The target is monothiol glutaredoxin-5, a mitochondrial protein of Schizosaccharomyces pombe.

Target sequence: MNSMFRFWIPKTSISMQLRMLSTQTRQALEQAVKEDPIVLFMKGTPTRPMCGFSLKAIQILSLENVASDKLVTYNVLSNDELREGIKEFSDWPTIPQLYINGEFVGGSDILASMHKSGELHKILKEINALAPEQPKDSEEETTKKD

Starting minibinder sequence: SKLKKLKKKMEKEPEWEKYKDLWEEFEPIIEEYLESYEEEEDNEEFIDEQKKLLLAWFKNVLNQ

Predicted structure:
């Protein structure tokens, strides 16, 4: 997990900094989006999202069967510098934000569109980010585990 | 409302009792994202799609 965000401390209380990304913050974000195949900046966590759009993004990734070891999430509510920094970094005004292989893909609306078209599944498969596939041609999706 | 329609479909799930507490906890944010869509509550295909998405997520959360 990326711990560099834990130590971000504003040097000054300058409101103009909200318009410009500090070098330190930019470097941290550049590293964070490249560390893992799929990086999601969201409000909350995958099991406790804190807004509807973040919930939507996690729902889509769950339905696509993304492997858990390929996805890292960052909770922007835990760090205001992160929250505002990622918006400037991507030039995208809202949360959530999805990155694949270090490239910004979009927010929840774009994710939903890519899921509906099948494009998201194709990309996830190409980068080997899907969990092991279950047999689909069989009706007995196991309802009995005992 | 779209929320009301979705809830009715969720309540028909055989395992609704497992999801009930999650639904109640997350209902405000579920409503938030549903209201962001232009689709109306009478679009059954849309509501069925939202049910599928929500069930997949609920199952992942409960598999913890």
């Amino acid at each position: 997990m990326n711990s560099m965000f834990r130590f971000w401390i504003p040097k000054t209380s300058i409101s103009m900094q909200l318009r410009m990304l500090s070098t330190q913050t930019r470097q941290a974000l550049e590293q964070a989006v490249k560390e893992d195949p799929i990086v999601l900046f969201m409000k909350g966590t995958p099991t406790r999202p804190m807004c509807g759009f973040s919930l939507k993004a996690i729902q889509i990734l769950s339905l696509e069967n993304v492997a858990s070891d390929k996805l890292v999430t960052y909770n922007v509510l835990s760090n205001d510098e992160l929250r505002e920094g990622i918006k400037e970094f991507s030039d995208w005004p809202t949360i959530p934000q999805l990155y694949i292989n270090g490239e910004f893909v979009g927010g929840s609306d774009i994710l939903a569109s890519m899921h509906k078209s099948g494009e998201l599944h194709k990309i996830l498969k190409e980068i080997n980010a899907l969990a092991p596939e279950q047999p689909k041609d069989s009706e007995e999706e196991t309802t009995k585990k005992d | 409302s779209k929320l009301k329609k979705l809830k009715k479909k969720m309540e028909k799930e055989p395992e609704w009792e497992k999801y009930k507490d999650l639904w109640e906890e997350f209902e405000p944010i579920i409503e938030e994202y549903l209201e962001s869509y232009e689709e109306e509550e009478d679009n059954e295909e849309f509501i069925d799609e939202q049910k599928k998405l929500l069930l997949a997520w609920f199952k992942n959360v409960l598999n913890q």

All structures and effects on binding described here are computed, and none has been tested experimentally.

The first step changes Trp57 to Tyr and Asn60 to Gln in the binder's third helix. Trp57 hydrogen bonds to the backbone of target Pro46 and lies against Pro49, Leu55, Ile58 and Gln59, while Asn60 hydrogen bonds to target Ser62. Applied to this binder, the pair is predicted to be detrimental to binding, and it is discarded. The variant cannot be placed reliably on the target. Tyrosine may be unable to reproduce the indole's broad contact and hydrogen bond, although either change could be responsible.

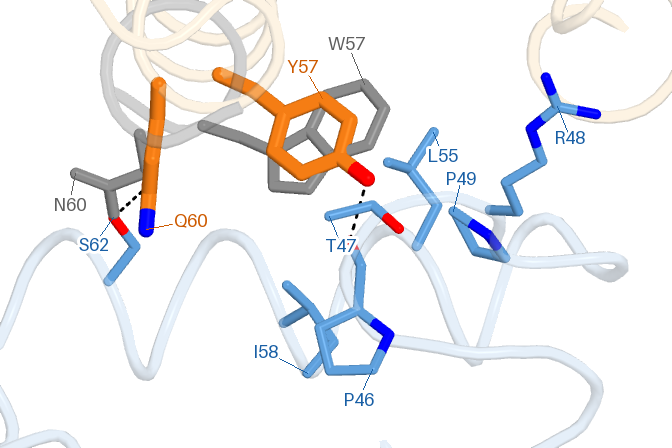
Binder Trp57 to Tyr and Asn60 to Gln, with old side chains in gray, new ones in orange and target residues, including Pro46, Pro49 and Ser62, in blue. The close-ups each come from a single predicted structure, whose polar contacts are dashed; a bond that most other predictions lack is treated as absent in the text.

The next step changes Phe26 to Asp in the binder's second helix, where the ring rests on target Arg48 and Pro49. The model indicates greatly impaired binding, so the starting design stands. No dependable bound arrangement emerges. Despite the nearby arginine, a short carboxylate probably pays heavily for shedding water beside the proline.

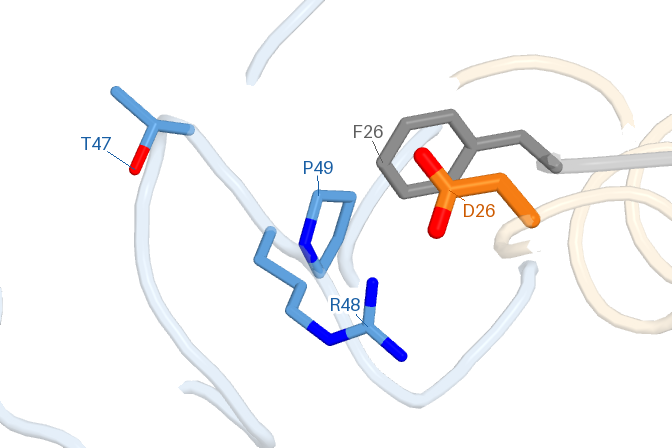
Binder Phe26 to Asp, with target Thr47, Arg48 and Pro49.

The same binder Phe26, beside target Arg48 and Pro49, is then changed to Gln. Predicted affinity improves, making this the best design so far. Gln26 keeps the contact with Pro49, and binder Glu25 now leans against Arg48. A flexible, uncharged side chain may fit here more easily than a rigid ring or a carboxylate.

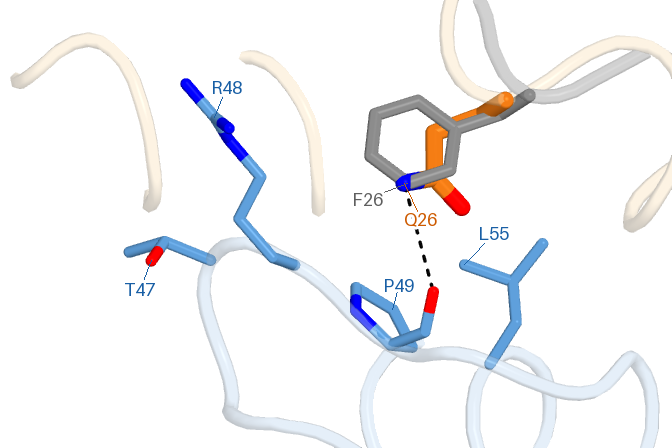
Binder Phe26 to Gln, with target Arg48, Pro49 and Leu55.

On this background, Ile29 is changed to Phe at a second-helix position touching target Met50, Cys51 and Leu55. Computed affinity is far higher than for the best design so far, and the change is kept. Phe29 covers target Pro49, Met50 and Cys51. Binder Glu32 gains contact with target Gly52, and binder Tyr33 with target Leu55 and, through a hydrogen bond, Gln59. The flat ring plausibly matches the target loop better than a branched side chain, helping the helix settle.

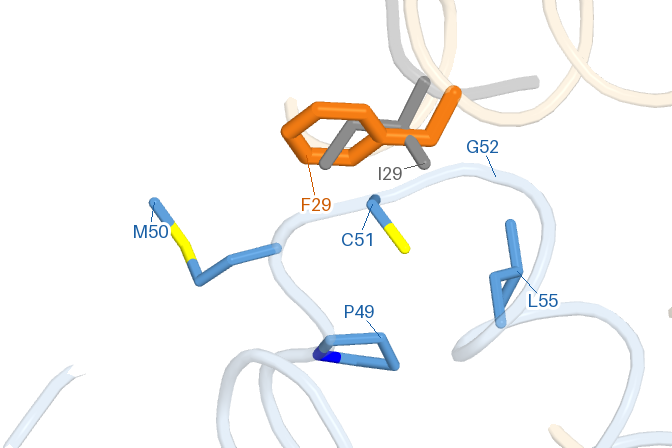
Binder Ile29 to Phe, with target Pro49, Met50, Cys51 and Leu55.

Binder Glu25, which lies along target Arg48 and forms a salt bridge with it, is next changed to Phe. The prediction amounts to a loss for binding, and Glu25 stays. The ring touches target Arg48 and Met50 but cannot pair with the charge. Binder Phe29 also loses target Pro49, and binder Trp57 and Val61 lose target Thr47. Added nonpolar contact apparently does not repay these losses.

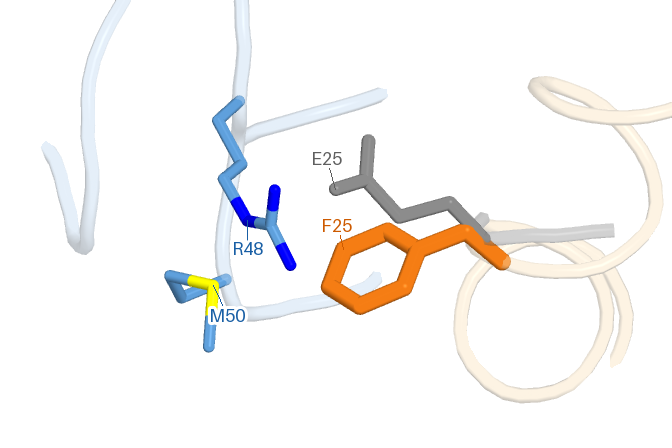
Binder Glu25 to Phe, with target Arg48 and Met50.

In the binder's third helix, Lys52, which contacts target Leu63, is changed to Glu. This is predicted to be neutral for binding and is not carried forward. Glu52 only grazes Leu63, suggesting that this contact matters little, although new contacts between binder Gln64 and the target's N-terminus could mask a cost.

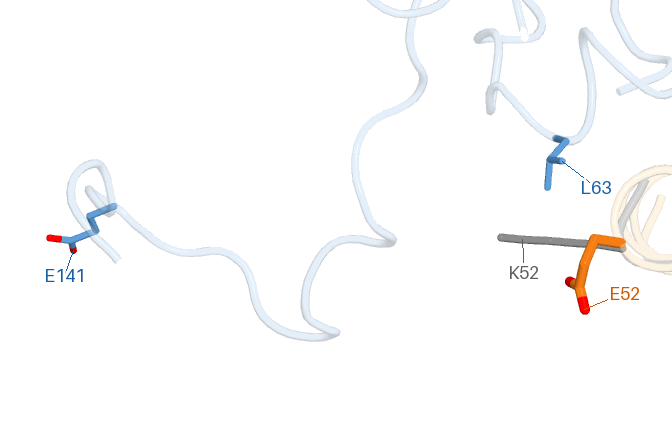
Binder Lys52 to Glu, with target Leu63 and Glu141.

The following step changes binder Glu25, the salt-bridge partner of target Arg48, to Tyr. Modelled binding is impaired, and the change is dropped. Tyr25 touches Arg48 and hydrogen bonds to it, but binder Phe29 and Trp57 again lose target Pro49 and Thr47, respectively. Together, the two aromatic variants suggest that this position benefits from negative charge, accommodates rings poorly, or both.

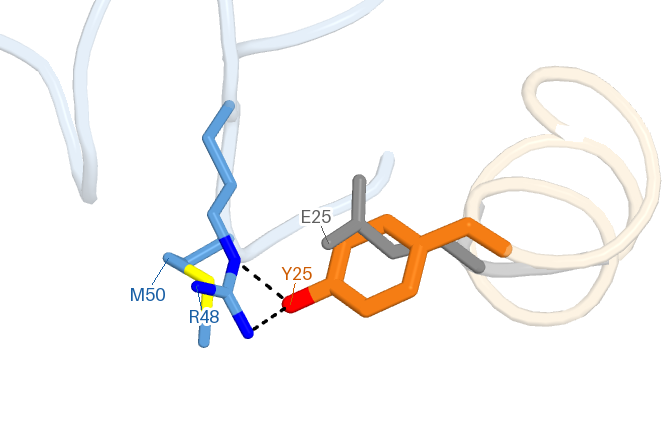
Binder Glu25 to Tyr, with target Arg48 and Met50.

Two third-helix changes come together next, Leu54 to Tyr and Lys59 to Tyr. The original residues only brush target Gln59 and Asp137, respectively. Predicted affinity worsens sharply, and neither change is kept. Tyr54 presses on target Leu55 and Gln59, while Tyr59 scarcely reaches target Gln134. Binder Glu32 loses packing against target Gly52, and binder Tyr33 against target Phe53 and Leu55. Bulk at position 54 may displace the second helix, but its effect is not isolated.

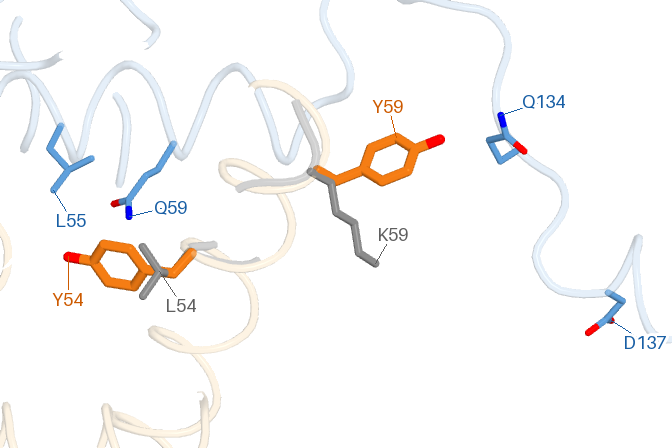
Binder Leu54 to Tyr and Lys59 to Tyr, with target Leu55, Gln59, Gln134 and Asp137.

Another step combines binder Lys4 to Glu with Leu54 to Ala. Lys4, in the first helix, has no lasting target contact, and Leu54 skims target Gln59. Computed affinity is similar to that of the best design so far, which is retained. Glu4 likewise stays clear of the target and Ala54 remains marginal, consistent with the small effect.

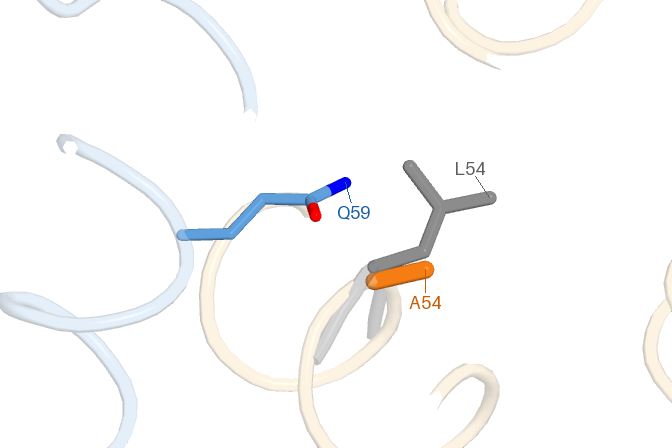
Binder Leu54 to Ala, with target Gln59.

Binder Tyr33 is then changed to Gln. This second-helix tyrosine contacts target Gly52, Phe53, Leu55, Lys56 and Gln59, hydrogen bonding to the last. The change reads as inconsequential for predicted binding and is not adopted. Gln33 preserves the hydrogen bond and the contacts with Gly52 and Lys56, which may be the useful part of the tyrosine's role.

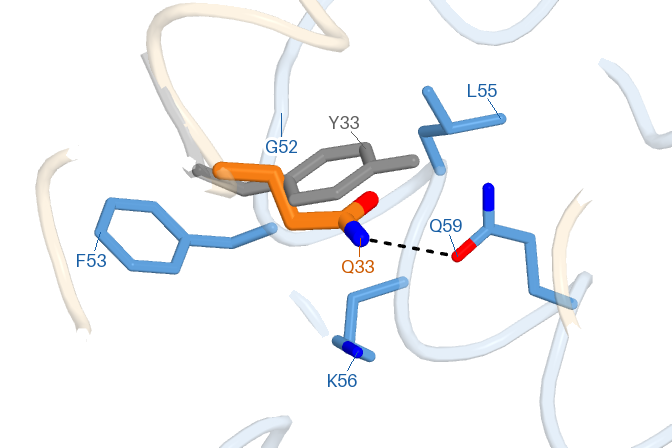
Binder Tyr33 to Gln, with target Gly52, Phe53, Lys56 and Gln59.

The next step pairs binder Glu38 to Pro with Leu54 to Ala. Glu38 sits in a loop without persistent target contact, and Leu54 hardly meets target Gln59. The pair is predicted to be slightly beneficial for binding, and both changes enter the best design so far. The contacts are unchanged and do not explain the gain. Proline might stiffen the loop, but neither change is tested alone.

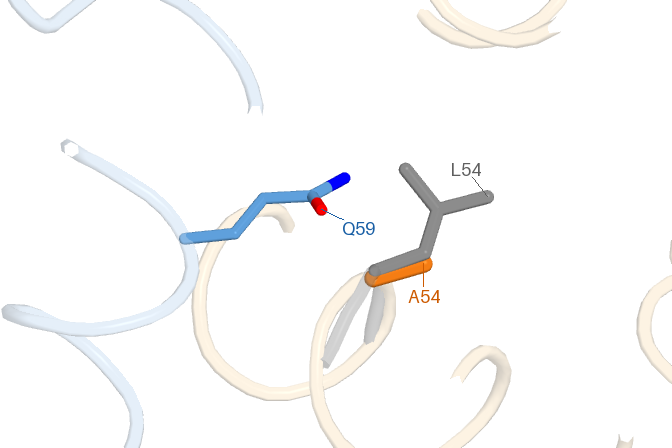
Binder Leu54 to Ala, with target Gln59.

From this design, Leu53 is changed to Phe and Ala56 to Glu in the third helix. Leu53 lies against target Gln59, Ile60 and Leu63, and Ala56 against target Ser62 and Leu63. The model reports impaired binding, so both are set aside. All these contacts persist, and Phe53 also reaches target Lys56 and His115. Crowding by the ring or a charge beside Leu63 could outweigh the wider contact.

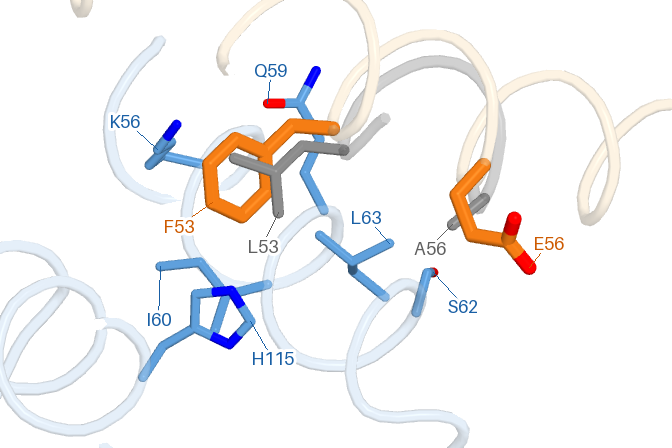
Binder Leu53 to Phe and Ala56 to Glu, with target Lys56, Ile60, Ser62, Leu63 and His115.

Binder Gln26, which now hydrogen bonds to the backbone of target Pro49, is changed to Met. Predicted affinity is roughly maintained, and Gln26 stays. Met26 instead rests on target Leu55. Nonpolar contact seems able to replace the hydrogen bond when the side chain remains flexible and uncharged.

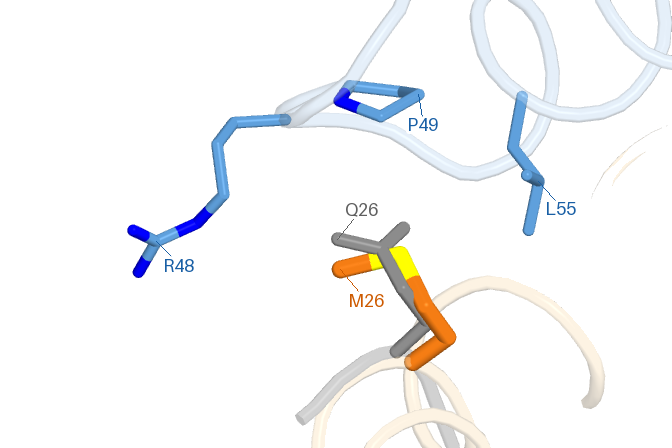
Binder Gln26 to Met, with target Arg48, Pro49 and Leu55.

A further step changes binder Phe29 to Tyr and Ala54 back to Leu. Phe29 covers target Pro49, Met50 and Cys51, while Ala54 just reaches target Gln59. Computed affinity is similar to that of the best design so far, and the pair is not kept. Both new residues make the same contacts as the old, suggesting that the loop accepts either ring.

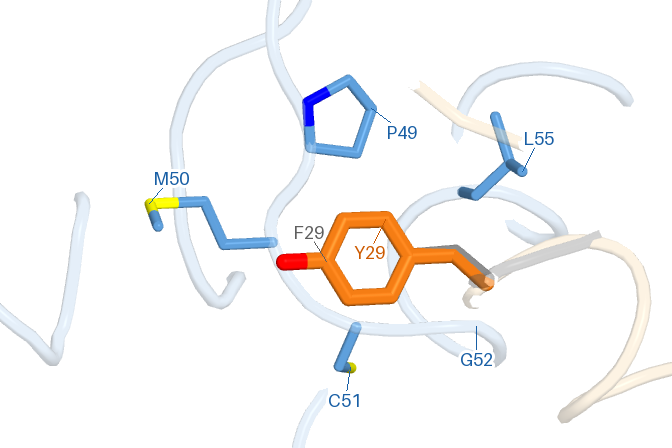
Binder Phe29 to Tyr, with target Pro49, Met50 and Cys51.

The best design overall carries Phe26 to Gln, Ile29 to Phe, Glu38 to Pro and Leu54 to Ala. It is predicted to bind far better than the starting design, and its interface is modelled with confidence.

Final sequence: SKLKKLKKKMEKEPEWEKYKDLWEEQEPFIEEYLESYPEEEDNEEFIDEQKKLALAWFKNVLNQ

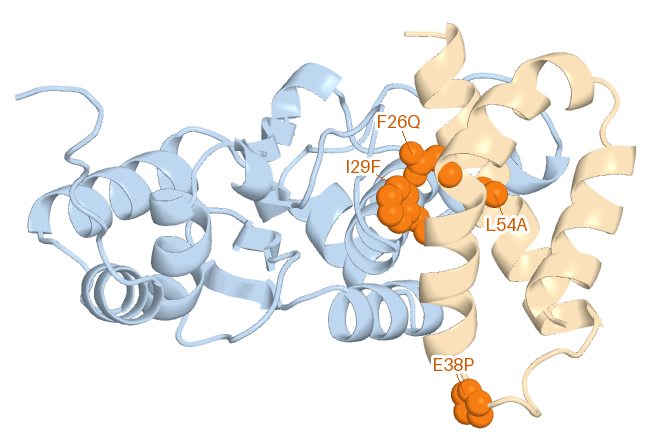
The final complex, with the target in pale blue, the binder in pale orange and side chains that differ from the start as orange spheres.

The predictions favor a binder whose second and third helices cover the target's Pro46 to Cys51 loop and the helix that follows. The largest gain comes from an aromatic ring at binder position 29, lying over target Pro49, Met50 and Cys51. Beside it, they favor flexible, uncharged Gln or Met at position 26 and Glu at position 25 to pair with target Arg48. Position 33 accepts Tyr or Gln, either of which can hydrogen bond to target Gln59.

On the binder's third helix, the favored design keeps Leu53 and the small Ala56 against target Leu63, Trp57 between the target's loop and helix, and Asn60 hydrogen bonded to target Ser62, although these positions are tested only in pairs. The predictions argue against Asp at position 26, aromatic rings at position 25, and the paired changes to Tyr57 and Gln60, Phe53 and Glu56, or Tyr54 and Tyr59.